A protein surface made of helices beside an exposed strand poses a mixed chemical problem. A binder has to satisfy the strand's backbone hydrogen-bonding groups while fitting against a patchwork of small, greasy, polar and charged side chains. Here that surface belongs to a DUF302 domain-containing protein from Pseudomonadota, and the binder is a nanobody.

Target sequence: MVNGVAKHRSHHPAKETADRLAASVSQHGQTLLARIDHSAAAKKAGLELRPTEVLFFGNPNVGTLLMQQSQEIGLELPLRVLVWEDEQGVAWVAHLDLDWLVSQYGIASAVQPTLDKMSAMLKAVLEEATGEQCL

Starting nanobody: QVQLQESGGGLVQPGGSLRLSCAASGSSVKIHIAGWYRQDPGKGRELVALITEGGFKHYAGSVKGRFTISRDNAKNTVYLEMSSLKPEDTAVYYCNALLRIDEAFSQAFWGQGTQVTVSS

Structure prediction before any mutation:
């Protein structure tokens, strides 16, 4: 694990993976808040970048519980998932490992039931988005 | 400036039908993904249906077969056609859409809600 980042392969193209992710987070009680297309931004700047997008999503009923223990974790909220295509045309997703994240703020013991729900939600969302069942 | 406007709510008897509309307005915006949510007082919002830019549709199990989501990209509008309405469908219905602000950035907006009441 590099800097608390978890990474998974997708069985779908990057654009489809991002669209499936957007649909899946909405189905799992999360609000999709923003979507940033880094490759479109690169193109506007006269640069090239293979497909790369990040989706931001959250649930204030959950995020607030974390921030009540440490407001500083708000720097890493809402949750986000990066979706990109590598040199071989393979799509990937990446996100912060939730156990790692809360441990960096020293709040893991105070939020474990919330963390378990978030982890289960994120696993389900990523499996639906990628088509991968062994995450 | 950028707004989502819901319409089409109202009072209807069980078994009746309604069509909700959600129109995006504002300079140079387009709907990426949109959905309808509903909310009872004191509860969280529940996803009812969503539609992606590519036309993929999803429905909550409680409305599948009775509700149809669709979009008209030329009008920047999303619709929810509700049929076989039941008292349990009574709620405030909210439109939520991810709107393309520019080529690189999309942001979610909520409408102000429209009341649907199913009562005999």
């Amino acid at each position: 694990m590099v800097n608390g980042v978890a990474k998974h392969r997708s069985h779908h193209p990057a654009k489809e993976t991002a669209d499936r992710l957007a649909a899946s987070v909405s189905q799992h009680g999360q609000t999709l808040l923003a979507r940033i297309d880094h490759s479109a931004a690169a193109k506007k700047a006269g640069l090239e970048l293979r497909p790369t997008e990040v989706l931001f999503f959250g649930n204030p009923n959950v995020g607030t519980l974390l921030m009540q223990q440490s407001q500083e974790i708000g720097l890493e909220l809402p949750l986000r998932v990066l979706v990109w295509e590598d040199e071989q045309g393979v799509a990937w997703v990446a996100h912060l490992d939730l156990d790692w994240l809360v441990s960096q703020y020293g709040i893991a013991s105070a939020v474990q039931p919330t963390l378990d729900k978030m982890s289960a939600m994120l696993k389900a969302v990523l499996e639906e988005a990628t088509g991968e069942q062994c995450l | 400036q950028v707004q989502l406007q819901e319409s089409g709510g109202g009072l209807v008897q069980p078994g009746g039908s309604l069509r909700l509309s959600c129109a995006a307005s504002g300079s140079s915006v387009k709907i990426h993904i949109a959905g309808w949510y509903r909310q009872d007082p004191g509860k969280g919002r529940e996803l009812v249906a969503l539609i992606t830019e590519g036309g993929f549709k999803h429905y909550a199990g409680s409305v599948k077969g009775r509700f149809t989501i669709s979009r008209d990209n030329a009008k920047n509008t999303v619709y929810l056609e509700m049929s076989s309405l039941k008292p349990e469908d009574t709620a405030v219905y909210y439109c939520n859409a991810l709107l393309r602000i520019d080529e690189a950035f999309s942001q979610a907006f909520w409408g102000q809600g429209t009341q649907v009441t199913v009562s005999s």

Residues are numbered sequentially along each chain, with no antibody numbering scheme. At the start, the nanobody's CDR3 loop runs along the target strand, with A104, S106 and A108 making backbone hydrogen bonds to target D37, R35 and L33. Binder I33, L47, L50 and H58 face the target helix bearing A22, A23, S26 and Q27. Each trial alters the working design, meaning the best so far, and is compared with it. All structures and outcomes are computed predictions, and real binding may differ.

## Trial 1: positions 56 and 108

What does F56→S + A108→S do? Binder F56 only grazes target A23, while A108 rests against target L33 and pairs with its backbone.

The pair ranks better and becomes the working design. S108 keeps both contacts and adds a hydrogen bond to the backbone of target L32. S56 makes no lasting contact, and binder I33 now meets target A23. The added bond is a plausible cause, though removing the phenylalanine may also contribute.

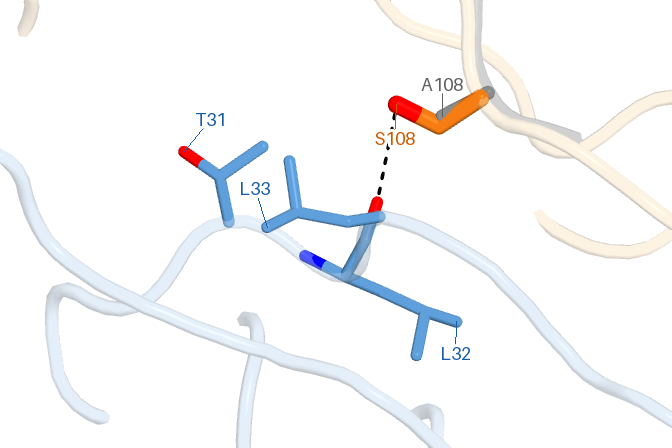
A108→S beside target T31, L32 and L33, with the old side chain gray, the new one orange and target residues blue. Each close-up shows one of several predicted models, with close polar atoms joined by dashes; the text goes by what most predictions agree on, which may be fewer bonds.

## Trial 2: positions 98 and 106

How does the strand receive L98→F + S106→E? Binder L98 began against target L32, A34 and R35, and S106 pairs with the R35 backbone.

The calculation strongly disfavors this variant and cannot place it reliably on the target. The ring may crowd the strand, or the new charge may be unsuitable.

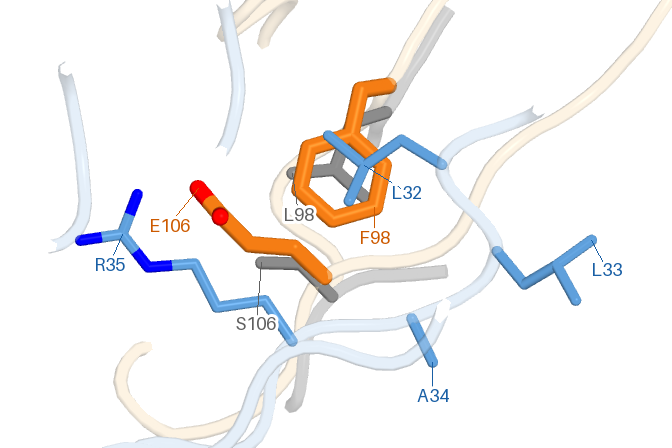
L98→F + S106→E with target L32, L33, A34 and R35.

## Trial 3: positions 50 and 106

What follows from L50→Q + S106→L? In CDR2, L50 lies against target A23, S26 and Q27, while S106 holds target R35 through its backbone.

This variant comes out ahead in the prediction, and both substitutions are carried forward. Q50 still touches target A23 and now hydrogen-bonds to its backbone and to Q27. L106 simply preserves the backbone bond, so the glutamine amide, which can both donate and accept hydrogen bonds, is the likelier source of the gain.

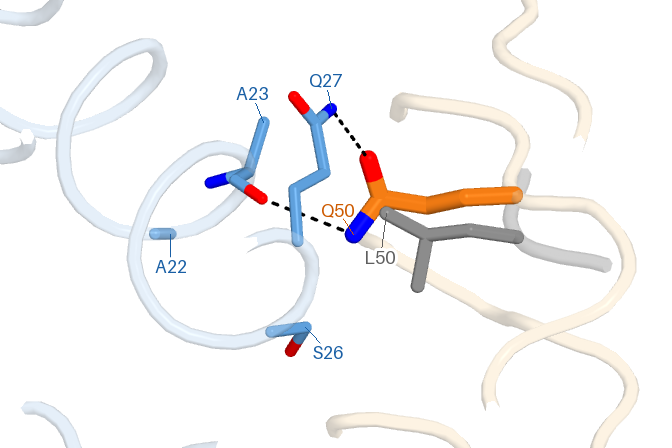
L50→Q facing target A22, A23, S26 and Q27.

## Trial 4: positions 33 and 50

What happens at the helix with I33→K + Q50→L? Binder I33 leans on target A23, and Q50 bonds to A23 and Q27.

The result ranks far worse, with no dependable binding arrangement. Leucine cannot make the amide's hydrogen bonds, and lysine brings a charge to a nonpolar contact. Either could be responsible.

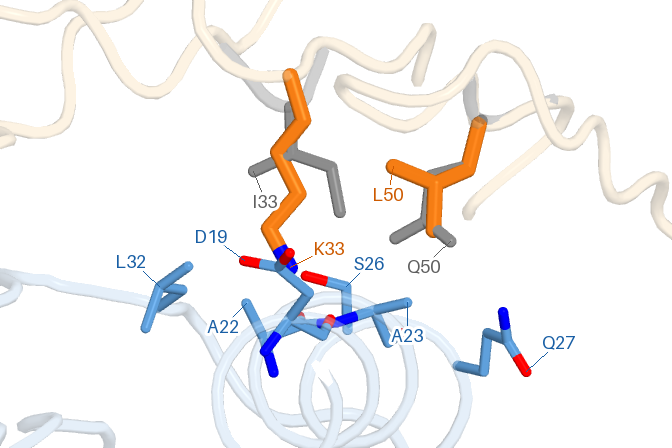
I33→K + Q50→L laid onto the earlier design's pose, near target D19, A22, A23, S26 and Q27.

## Trial 5: positions 53 and 106

How do the aromatic substitutions E53→Y + L106→W fare? Binder E53 just brushes target K15, and L106 pairs with the backbone of target R35.

The prediction is about level, so the working design stays. W106 keeps the backbone bond and also lies against R35, while Y53 finds no steady partner. Extra contact here seems to buy little, unless the two effects cancel.

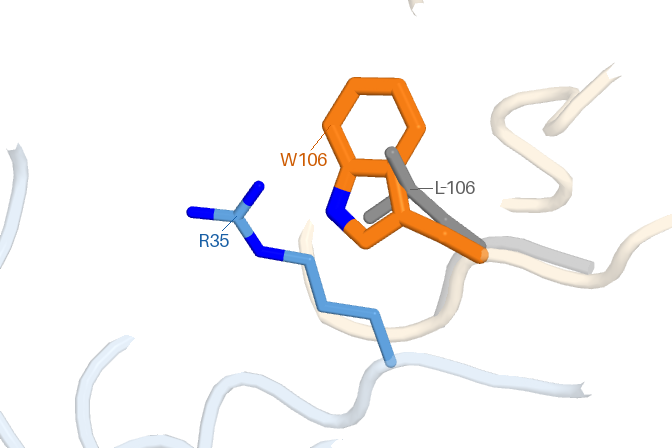
L106→W next to target R35.

## Trial 6: positions 98 and 108

What is the effect of L98→F + S108→Y? Binder L98 sits against target L32 and R35, and S108 bonds to the backbone of target L32 and L33.

The variant scores far below the working design, and its position on the target is uncertain. Both variants carrying F98 have now fared badly, suggesting limited room there, although tyrosine may also be too large for the serine's place.

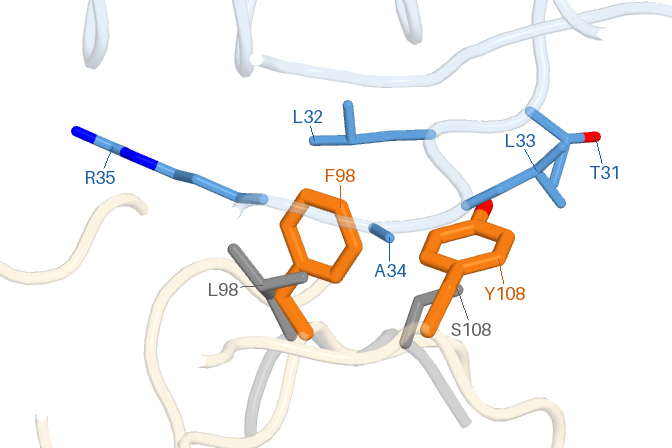
L98→F + S108→Y along the target strand from T31 to R35.

## Trial 7: positions 50 and 58

Where does Q50→T + H58→T lead? Binder Q50 hydrogen-bonds to target A23 and Q27, and H58 rests on Q27.

These substitutions are expected to hurt badly. T50 touches target S26 but makes neither hydrogen bond, while T58 still meets Q27. Elsewhere, binder T52 gains contact with target A23, and L98 loses target R35. Threonine is polar, but probably too short to do the glutamine's job.

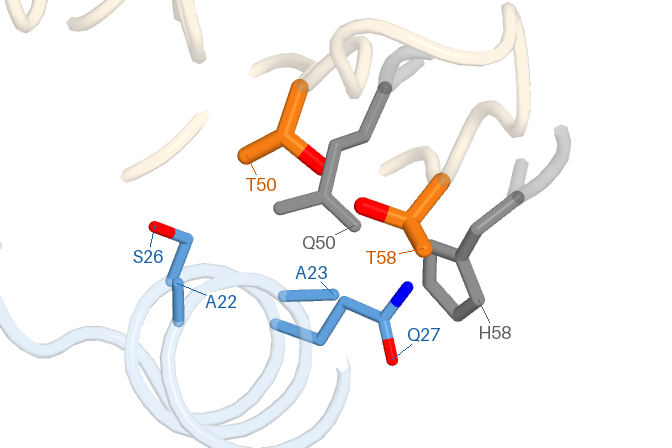
Q50→T + H58→T with target A22, A23, S26 and Q27.

## Trial 8: positions 58 and 103

What comes of H58→Y + E103→W? Binder H58 contacts target Q27, and E103 in CDR3 forms a salt bridge with target K44.

The pair comes out behind. Y58 maintains the Q27 contact, and W103 trades the salt bridge for packing against target A40, A41 and K44. Bulk may be awkward at either position, but the contacts do not settle the cause.

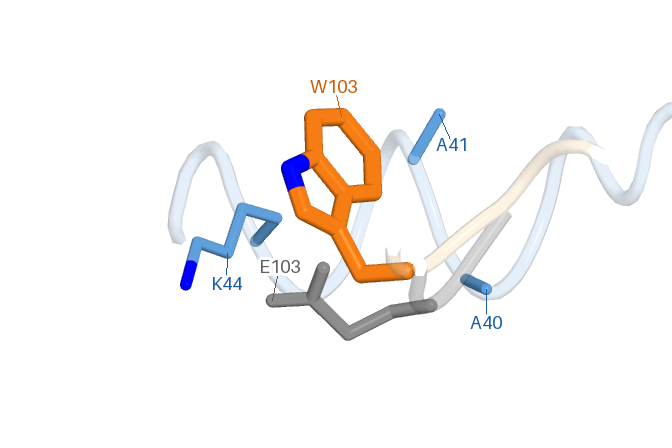
E103→W near target A40, A41 and K44.

## Trial 9: positions 32 and 105

How does H32→E + F105→L compare? Binder H32 has no consistent partner in this design, whereas F105 lies against target I36.

The ranking is essentially unchanged, and the pair is not kept. E32 also lacks a partner, and L105 only skims target R35 and I36. The ring's packing appears dispensable, at least in this combination.

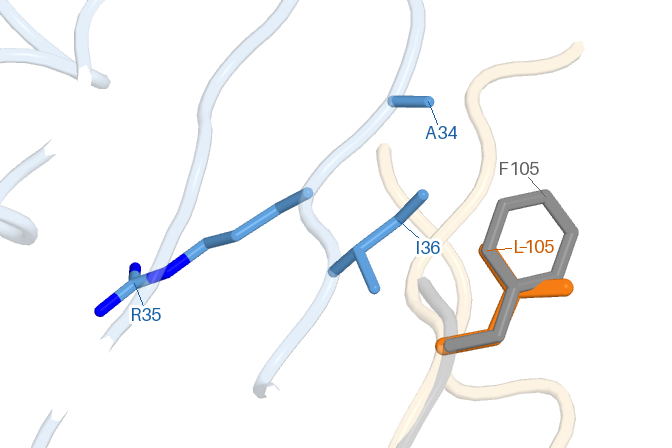
F105→L beside target A34, R35 and I36.

## Trial 10: positions 50 and 108

What if the nanobody carries Q50→I + S108→L? Q50 bonds to A23 and Q27 on the target helix, and S108 to L32 and L33 on the target strand.

The calculation heavily disfavors the pair and yields no trustworthy complex. Neither new side chain can form hydrogen bonds, which plausibly loosens both parts of the modelled interface, though their shares cannot be separated.

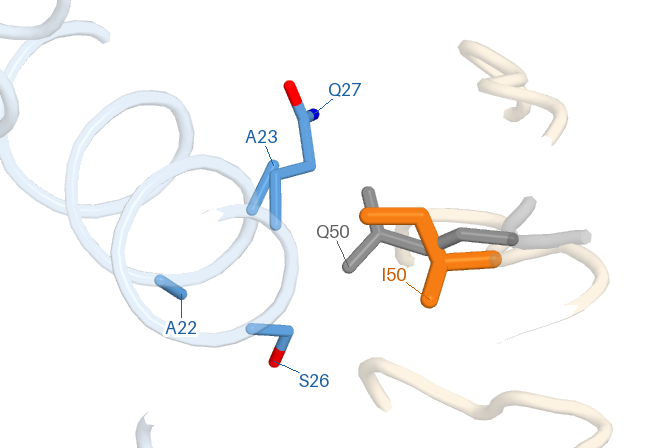
Q50→I with target A22, A23, S26 and Q27.

## Trial 11: positions 103 and 106

What does E103→P + L106→S do to CDR3? E103 makes the salt bridge to target K44, and L106 pairs with the backbone of target R35.

This combination is favored by the calculation and becomes the working design. The restored S106 keeps the backbone bond, and P103 only lightly touches target D37 and A40. These contacts do not explain the gain. Proline restricts the backbone and might steady the loop, but serine's return could matter too.

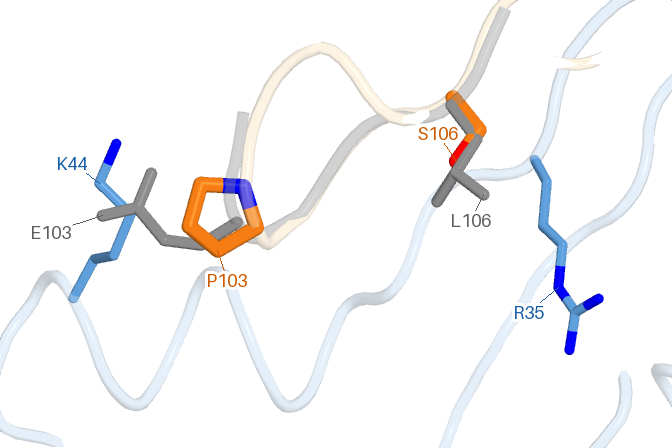
E103→P + L106→S with target R35 and K44.

## Trial 12: positions 105 and 106

How does F105→L + S106→D turn out? Binder F105 rests on target I36, next to the backbone bond between S106 and target R35.

It scores below the working design. L105 makes only glancing contact with target A34, R35 and I36, while D106 keeps the bond and lies against R35 without forming a salt bridge. Since L105 was tolerated in trial 9, suspicion falls on aspartate, which generally suits strand conformations poorly.

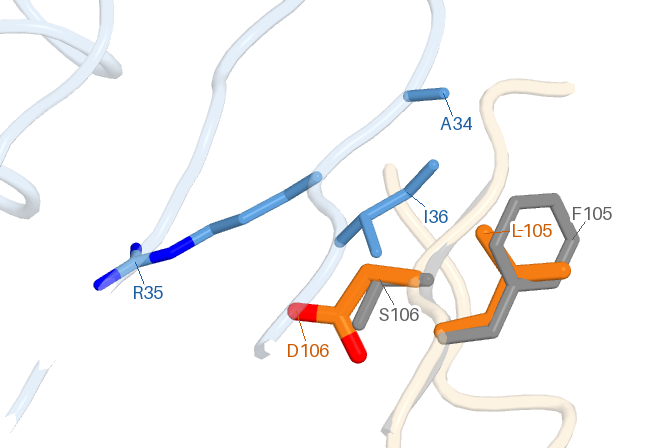
F105→L + S106→D beside target A34, R35 and I36.

## Trial 13: positions 50 and 103

What results from Q50→L + P103→D? Binder Q50 bonds to target A23 and Q27, and P103 grazes target D37 and A40.

The variant falls far behind in the prediction. L50 lies against target A23, S26 and Q27 without hydrogen bonds, and binder I33 picks up target A22. D103 has the same faint contacts as proline. Losing the amide's bonds is the likely cost, perhaps along with a more flexible loop.

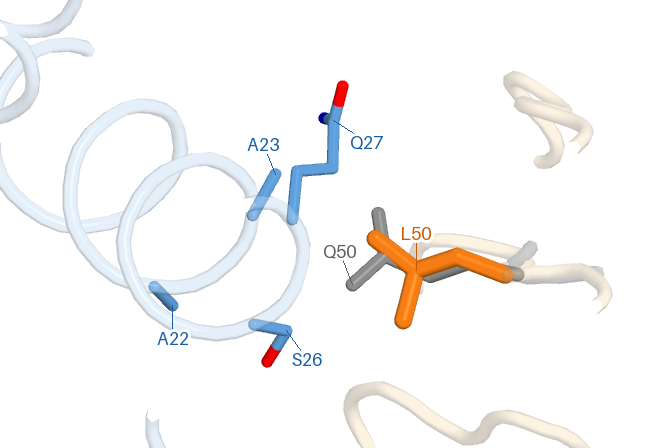
Q50→L facing target A22, A23, S26 and Q27.

## Trial 14: positions 50 and 105

And what of Q50→L + F105→L? Binder Q50 again starts with its bonds to target A23 and Q27, and F105 with its contact to target I36.

This pair ranks much worse. L50 packs as in trial 13, and L105 scarcely reaches target R35 and I36. Binder I33 gains target A22, while binder E53 forms a salt bridge with target K15 but also nears the like-charged D19. Given the earlier tolerance of L105, the missing glutamine is the most probable cause.

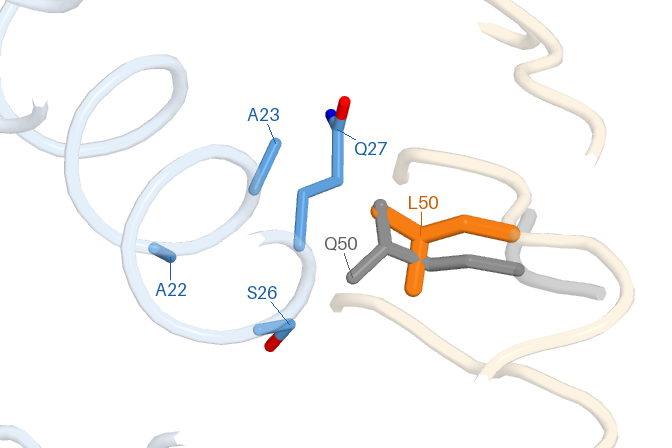
Q50→L shown with target A22, A23, S26 and Q27.

## Trial 15: positions 52 and 106

What does T52→Y + S106→L bring? Binder T52 lightly touches target A23, and S106 pairs with the backbone of target R35.

The change is expected to hurt greatly, and no reliable placement emerges. L106 was accommodated in an earlier working design, so the likelier problem is tyrosine crowding the helix.

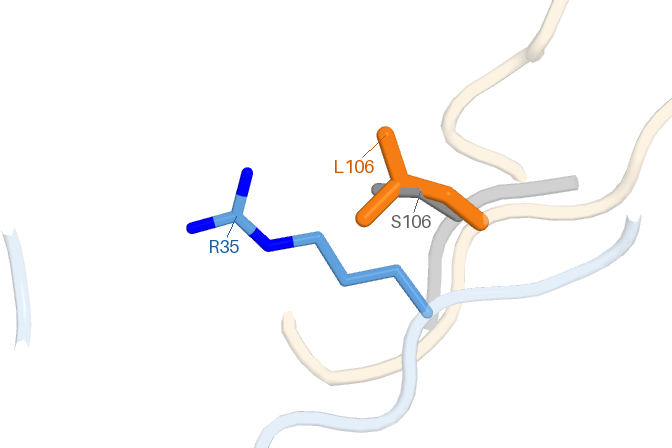
S106→L next to target R35.

## The resulting design

The best design overall comes from trial 11 and ranks far better than the start, with a confidently predicted interface. It carries L50→Q + F56→S + E103→P + A108→S, with position 106 back at its original serine.

Final nanobody: QVQLQESGGGLVQPGGSLRLSCAASGSSVKIHIAGWYRQDPGKGRELVAQITEGGSKHYAGSVKGRFTISRDNAKNTVYLEMSSLKPEDTAVYYCNALLRIDPAFSQSFWGQGTQVTVSS

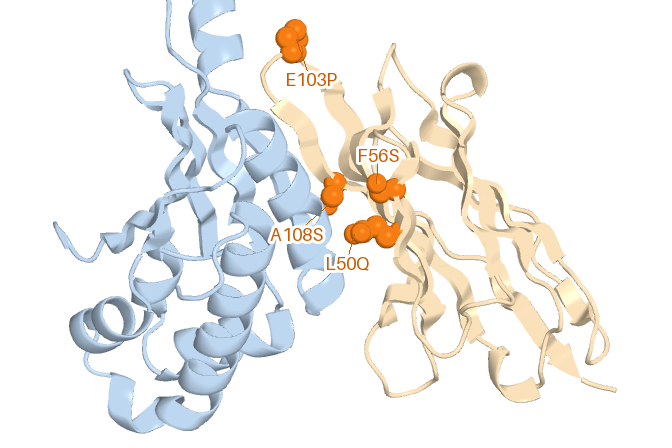
The whole final complex, with the target pale blue, the binder pale orange and the side chains that differ from the start as orange spheres.

## What this target wants

Along the target strand, the predictions favor backbone pairing from binder A104, S106 and S108 to target D37, R35 and L33. A small polar side chain at 108 adds a bond to the backbone of target L32. Binder L98, F105 and W110 supply packing around this pairing, though leucine appears tolerable at 105. In the final model, binder H32 also hydrogen-bonds to target R35, and binder D102 forms a salt bridge with target K44, so position 103 can apparently do without a charge.

At the helix, the clearest preference is for glutamine at binder position 50, long and polar enough to bond with both target A23 and Q27. Binder I33, L47 and H58 pack around it. Every variant that gives up Q50 ranks far worse.

The predictions argue against nonpolar or shorter replacements at binder 50, bulky ones at 52, 98 and 108, lysine at 33 and acids at 106. Because substitutions came in pairs, each of these warnings is an inference. Overall, the calculation favors well-placed hydrogen bonds and a close fit over added hydrophobic bulk.